# Substitutions in a nanobody against an MgtE intracellular domain-containing protein

Target, the magnesium transporter MgtE intracellular domain-containing protein from Paenibacillus: MIKLNQYEYKEEYTYYMLQALREGDKEVFRKDFLNLHPTDQTEFFLSLDDNRRLRIYSFLHPTEFSEIFSELNPDMQKKIIVELDRKYAIDMLNELPSDDAADFFGLLTHKEADFFLTRMEKDAFL

Starting nanobody, numbered sequentially along the chain: QVQLVESGGGLVQAEGSLRLSCLVSGDDHPIILMGWYRQAPGKQREFVARIILDRSISYADSVRGRFTISKDNSKKTLYLQMGSLQPEDTAVYYCRLKANGWYWGQGTQVTVSS

In silico complex, binder last:
Amino acid sequence: MIKLNQYEYKEEYTYYMLQALREGDKEVFRKDFLNLHPTDQTEFFLSLDDNRRLRIYSFLHPTEFSEIFSELNPDMQKKIIVELDRKYAIDMLNELPSDDAADFFGLLTHKEADFFLTRMEKDAFL
Amino acid sequence: QVQLVESGGGLVQAEGSLRLSCLVSGDDHPIILMGWYRQAPGKQREFVARIILDRSISYADSVRGRFTISKDNSKKTLYLQMGSLQPEDTAVYYCRLKANGWYWGQGTQVTVSS
Repeated sequence: MIKLNQYEYKEEYTYYMLQALREGDKEVFRKDFLNLHPTDQTEFFLSLDDNRRLRIYSFLHPTEFSEIFSELNPDMQKKIIVELDRKYAIDMLNELPSDDAADFFGLLTHKEADFFLTRMEKDAFL
Repeated sequence: QVQLVESGGGLVQAEGSLRLSCLVSGDDHPIILMGWYRQAPGKQREFVARIILDRSISYADSVRGRFTISKDNSKKTLYLQMGSLQPEDTAVYYCRLKANGWYWGQGTQVTVSS
């Protein structure tokens, strides 16, 4: 697991991750990104523009993204949840720790929470 | 691990009342959803009522106005107050919970005689 506190390693490491993301090198991106400490993963994610975020969703499994989602502040969680593909969002929400899931659903309207929870329930039957 | 144990089922005459209980025990996880489902012989399990995050309650149309879902957080118990019971309410009633995962109880039989 790599911490990006060091100036020299941070700049090079970030550059190669951005390059892999831009060029669509999924396996290279996953190797470098998943080796980061969770805090650095979240910081990298938050630095991305809309187009690069969309690509990250295609490179990460729902379980892997749930760890990032859990660290986001409430306003960002509400923004990101509508950016995700519906099935991906449901799969990711099913992977959240119960404390984090409860906090997130507490941000939603009655209808929004019912929408996600009923679809998560259907997935849990499978 | 979380366990759910239903009680309060039994035989009741039409137009009668029953109160079902579901005791939540085991590891103390935040509870997101609690609810009741039922399954009549030869039919699929169907939604009856649910509470989400202590603030939103939903009922199936077939029970709206006759059944009331509630909970007692201090006793970690979910309730279903069933009134104006009819023979078509006869089913096994199951407690449902979403916490760290999805859980079912083993069910309690409700039989409504005409």

All structures and outcomes here are computed, so each verdict reflects a prediction about the interface rather than a laboratory measurement.

Trial 1. What I57→Y does in the binder's CDR2 is reduce predicted binding. I57 has no consistent contact with the target, yet the tyrosine variant cannot be placed on the target reliably. The contacts do not explain the loss, and the starting design remains the running best.

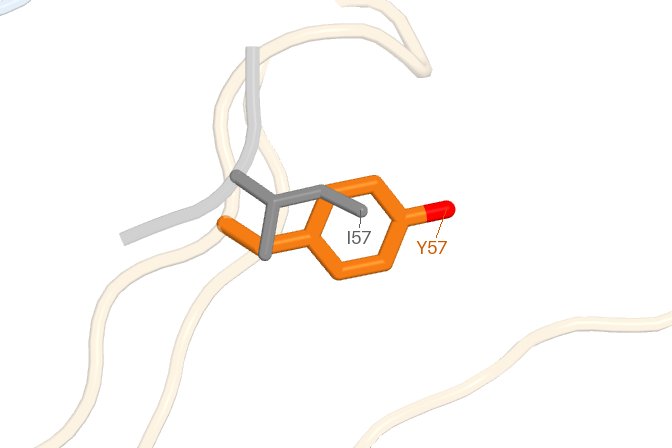
Binder substitution I57→Y, with the old side chain in gray and the new one in orange; target residues, blue in other close-ups, are too distant to appear. These views use one predicted model apiece and draw its polar contacts as dashes; the text follows the consensus of the predictions, so the two can differ.

Trial 2. R55→E, also in CDR2, is predicted to be unfavorable for binding. Binder R55 hydrogen-bonds to the backbone of target G106 and L108, whereas the variant has no dependable binding geometry. Glutamate is shorter and cannot donate such bonds, which may account for the decline. Arginine stays.

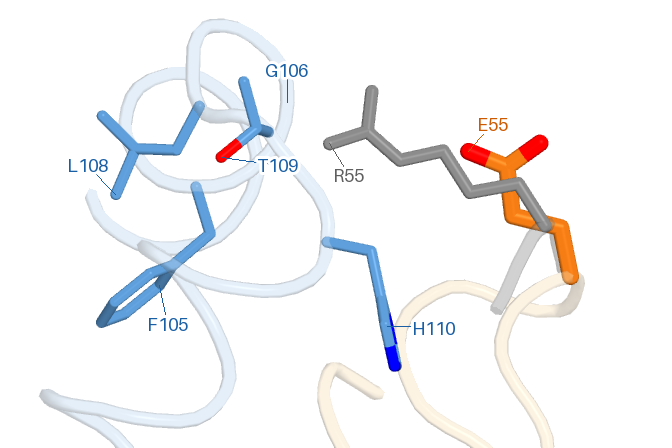
Binder R55→E beside target F105, G106, L108, T109 and H110.

Trial 3. With P30→V introduced in CDR1, the binder's predicted affinity rises. Like proline, valine rests against target S98 and D99, and it adds a backbone hydrogen bond to S98. Replacing proline frees a backbone NH and relaxes the loop's constraints, which plausibly allows this bond. Although binder I32 loses its contact with target F105, the variant becomes the running best.

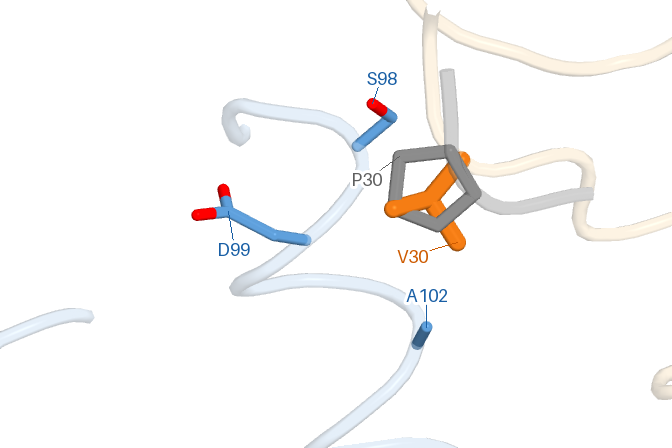
Binder P30→V beside target S98, D99 and A102.

Trial 4. For the I32→Q variant, modelled binding is far worse. In CDR1, binder I32 lies against target A101, A102 and L117, a nonpolar patch spanning two helices. Glutamine yields no reliable complex, probably because its polar amide is costly to bury there. I32 is retained.

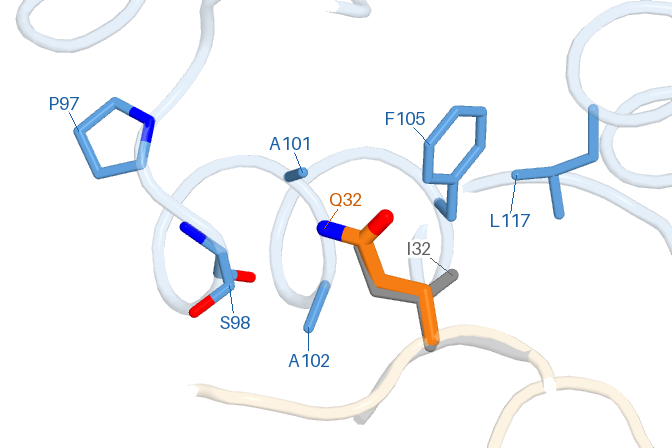
Binder I32→Q, overlaid on the earlier design's pose, near target A101, A102, F105 and L117.

Trial 5. The combination H29→Y + V30→I + L53→N gives a binder predicted to be much looser than the running best. Binder H29 only grazes target S98, V30 engages target S98 and D99, and binder L53 sits against target A102 and F105. The variant has no trustworthy placement and is dropped. Losing the nonpolar leucine is one possible cause, but the three effects cannot be separated.

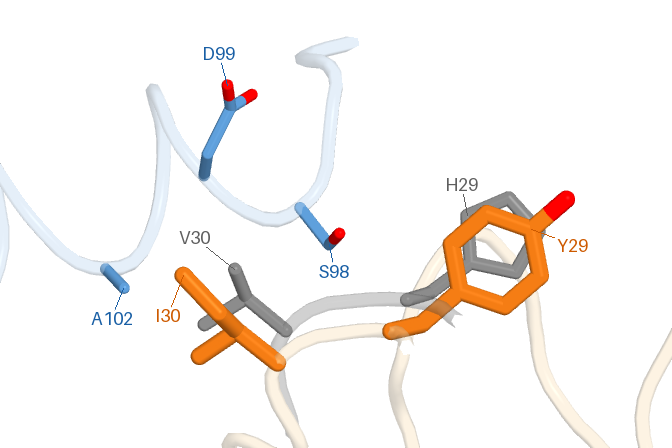
Binder V30→I and H29→Y beside target S98, D99 and A102.

Trial 6. Modelling A99→Y suggests much poorer binding. Binder A99, in CDR3, makes only marginal contact with target S98, and with tyrosine the binding mode becomes uncertain. There may be too little room for an aromatic ring, or the loop may change shape. Alanine stays.

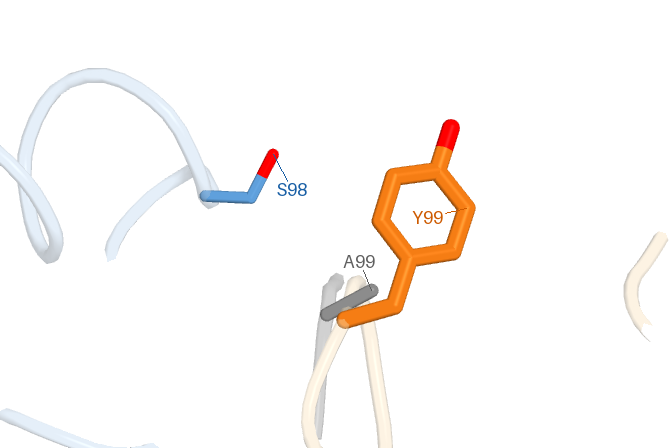
Binder A99→Y beside target S98.

Trial 7. The effect of K98→L is to reduce predicted binding sharply. Binder K98, in CDR3, just brushes target N94 and M120, yet the leucine variant finds no convincing position on the target. Such light contacts do not explain so large a loss. Lysine is kept.

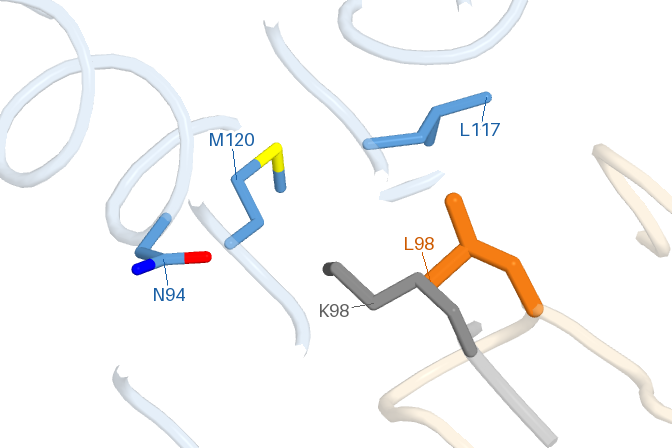
Binder K98→L near target N94, L117 and M120.

Trial 8. S56→H + R96→I + N100→H is computed to be unfavorable for binding. Binder H56 keeps the serine's contact with target H110, while binder I96 trades a salt bridge to target E121 for packing against E121 and F125. Binder H100 skims target N94 and L96 as well as S98, and binder L33 gains packing against target L117. The lost salt bridge could matter in this setting, but the trial does not isolate it. The set is not adopted.

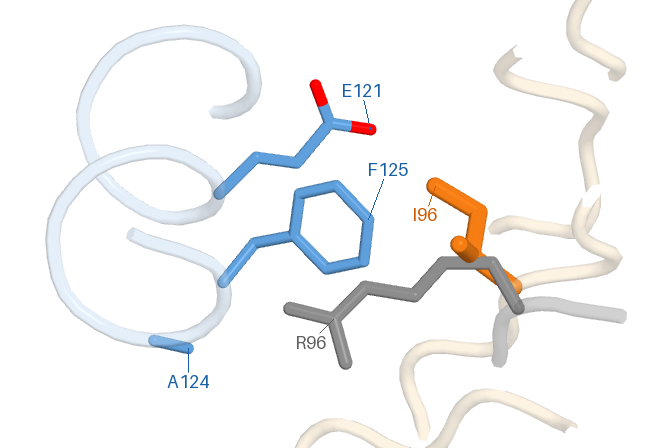
Binder R96→I beside target E121, A124 and F125.

Trial 9. With I32→V + R96→K + A99→F introduced, predicted affinity falls steeply. The set shortens binder I32, which covers target A101, A102 and L117, alters the salt-bridge partner of target E121, and again puts a ring at binder position 99. No reliable complex results, and the running best stands. The ring is a suspect given trial 6, though any of the three may contribute.

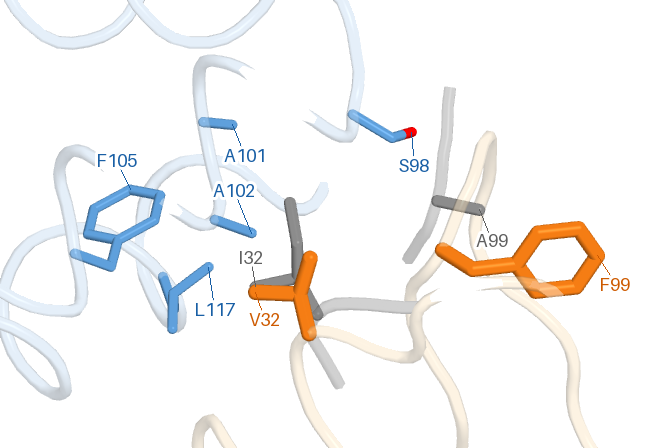
Binder I32→V and A99→F near target S98, A101, A102, F105 and L117.

Trial 10. The I52→H variant is predicted to bind far worse. Binder I52, in CDR2, makes a hydrophobic contact with target L117, and histidine leaves the complex poorly defined. A flat, polar ring is presumably a poor substitute for a branched aliphatic chain against this leucine. I52 stays.

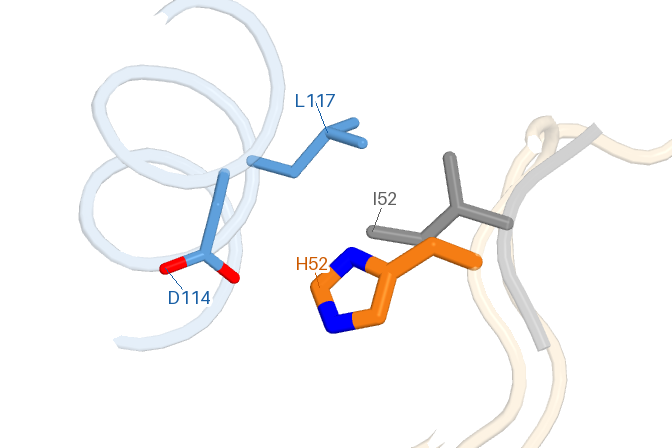
Binder I52→H beside target D114 and L117.

Trial 11. Under evaluation is L33→T + S56→H + N100→H, and the result is a tighter predicted binder than the running best. Binder T33 packs against target L117, which leucine only grazed. Binder H56 maintains contact with target H110, and binder H100 lightly touches target N94 and S98. Elsewhere, binder I32 shifts from target L117 to F105, binder R50 gains a hydrogen bond to target T118, and binder I57 gains a backbone hydrogen bond to target H110. The smaller residue at 33 may let the surfaces settle together differently. All three substitutions are carried forward.

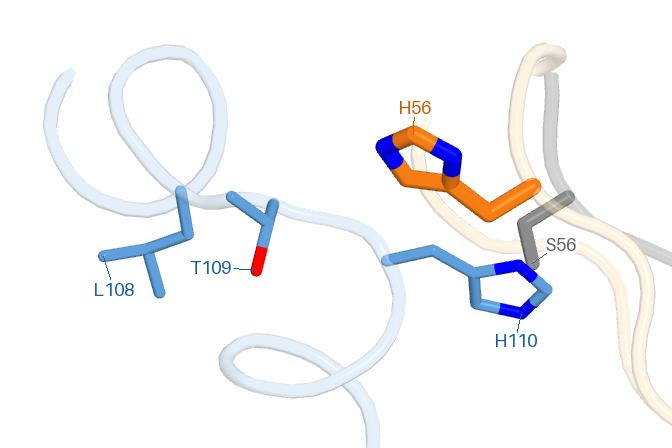
Binder S56→H beside target L108, T109 and H110.

Trial 12. The prediction for S58→P suggests much poorer binding. In the running best, binder S58 in CDR2 hydrogen-bonds to target H110 and D114. Proline lacks the hydroxyl and restricts the backbone, either of which could explain why the variant has no well-defined placement. It is discarded.

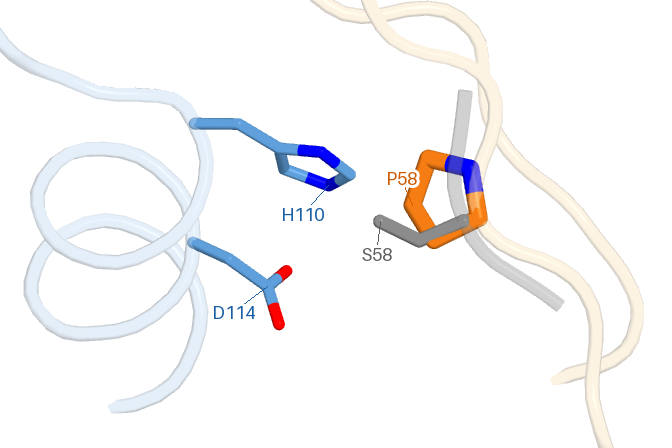
Binder S58→P beside target H110 and D114.

Trial 13. What S58→R does is greatly reduce expected binding. Arginine could in principle pair with target D114, but no dependable complex emerges. Together with the proline result, this suggests that target H110 and D114 are best met by a small hydrogen-bonding side chain here. Serine stays.

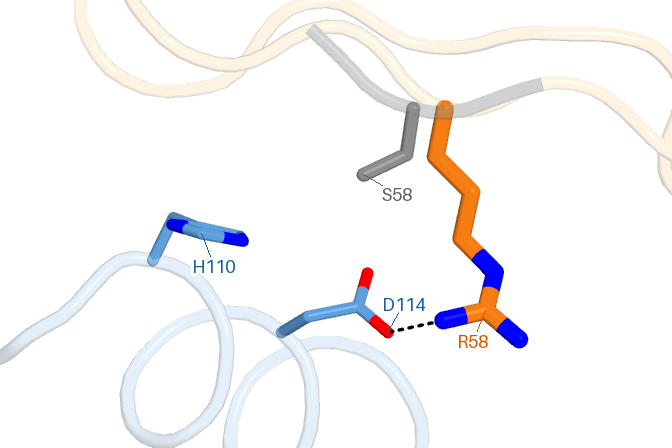
Binder S58→R beside target H110 and D114.

Trial 14. I52→M + R55→S + W102→D is predicted to be strongly unfavorable for binding. Binder I52 now lies against target A113, D114 and L117, while binder R55 scarcely reaches target G106. Binder W102, in CDR3, hydrogen-bonds to target N94 and covers M120, E121 and A124. The variant cannot be positioned with confidence and is dropped. Replacing a broad ring with a negative charge near target E121 is a likely cost, though it is not tested alone.

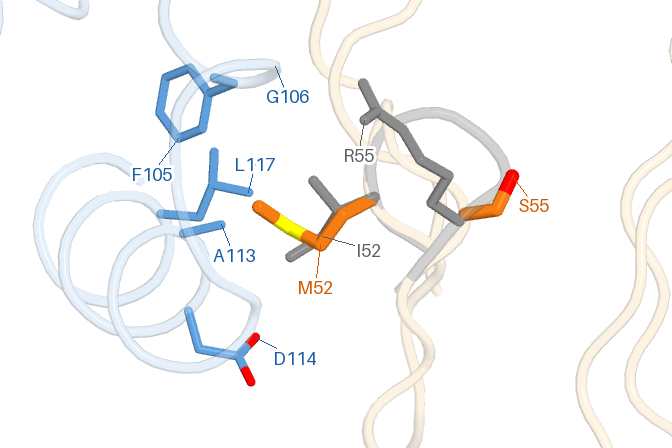
Binder I52→M and R55→S, overlaid on the earlier design's pose, near target F105, G106, A113, D114 and L117.

Trial 15. With R96→I introduced alone in CDR3, predicted affinity rises. In the running best, binder R96 no longer forms a salt bridge with target E121 and simply rests against target F125. Isoleucine keeps that contact and probably suits the nonpolar ring better. The backbone hydrogen bond between binder I57 and target H110 is lost, but the variant becomes the running best. It differs from the trial 8 variant only by L33→T, so threonine is beneficial in this background.

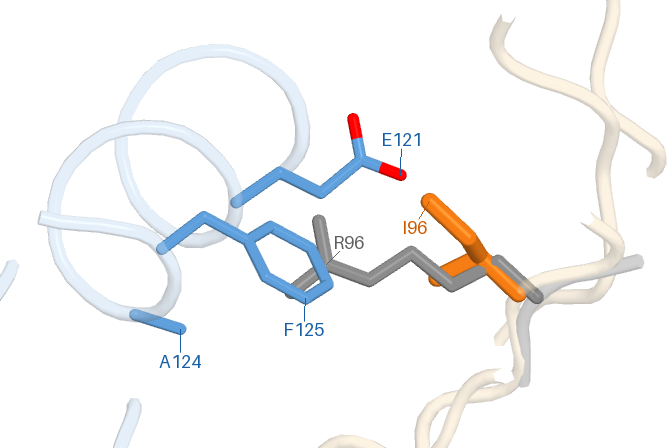
Binder R96→I beside target E121, A124 and F125.

Trial 16. For the L53→H variant, computed binding is far worse. Binder L53, in CDR2, nestles against target A102 and F105, and histidine gives no credible binding arrangement. Its polarity and rigid shape probably fit this hydrophobic patch poorly. Leucine is retained.

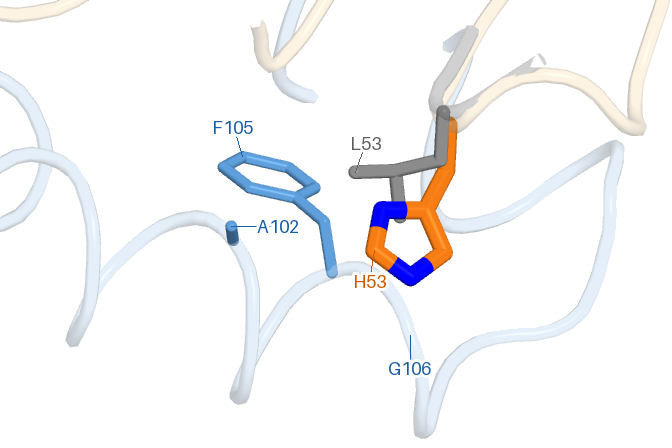
Binder L53→H beside target A102, F105 and G106.

Trial 17. The substitution L53→Q gives a binder predicted to be much looser than the running best. Glutamine hydrogen-bonds to the backbone of target A102 but gives up the leucine's packing against A102 and F105. Binder R50 also loses its packing against target L117. The new bond apparently cannot repay the lost nonpolar contact, consistent with the histidine result, and leucine stays.

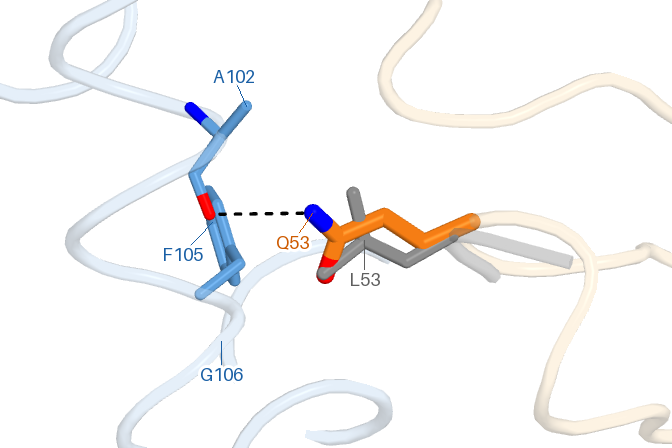
Binder L53→Q beside target A102, F105 and G106.

The best design overall is that of trial 15, carrying P30→V + L33→T + S56→H + R96→I + N100→H. It is predicted to bind far better than the starting nanobody, and its interface is modelled with confidence.

Final sequence: QVQLVESGGGLVQAEGSLRLSCLVSGDDHVIITMGWYRQAPGKQREFVARIILDRHISYADSVRGRFTISKDNSKKTLYLQMGSLQPEDTAVYYCILKAHGWYWGQGTQVTVSS

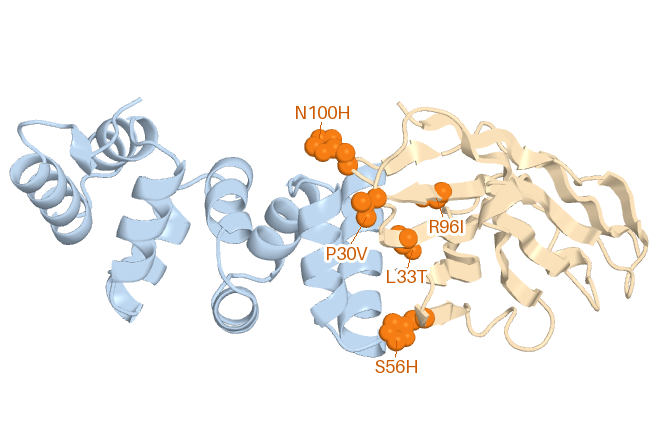
The final complex, with the target in pale blue, the binder in pale orange and side chains that differ from the start as orange spheres.

The predictions favor a binder that covers the target's nonpolar helical surface with aliphatic side chains. Binder I32 and L53 share target A102 and F105, while binder I52 and the compact T33 meet target L117. Nearby, valine is preferred to proline at binder position 30, against target S98 and D99. A second patch, from target M120 to F125, takes the binder's W102, framework W104 and, in the final background, I96.

Polar groups complete the modelled interface. Binder R50 forms salt bridges with target D114 and E121 and a hydrogen bond to T118, and binder Y37 hydrogen-bonds to target E121, although neither binder position is varied. The binder's small S58 bonds to target H110 and D114, with binder H56 lying against H110.

The predictions disfavor polar replacements at binder positions 32, 52 and 53, proline or arginine at 58, and glutamate at 55. They also argue against treating lightly engaged positions as free to change, since tyrosine at 57 or 99 and leucine at 98 each weaken modelled binding.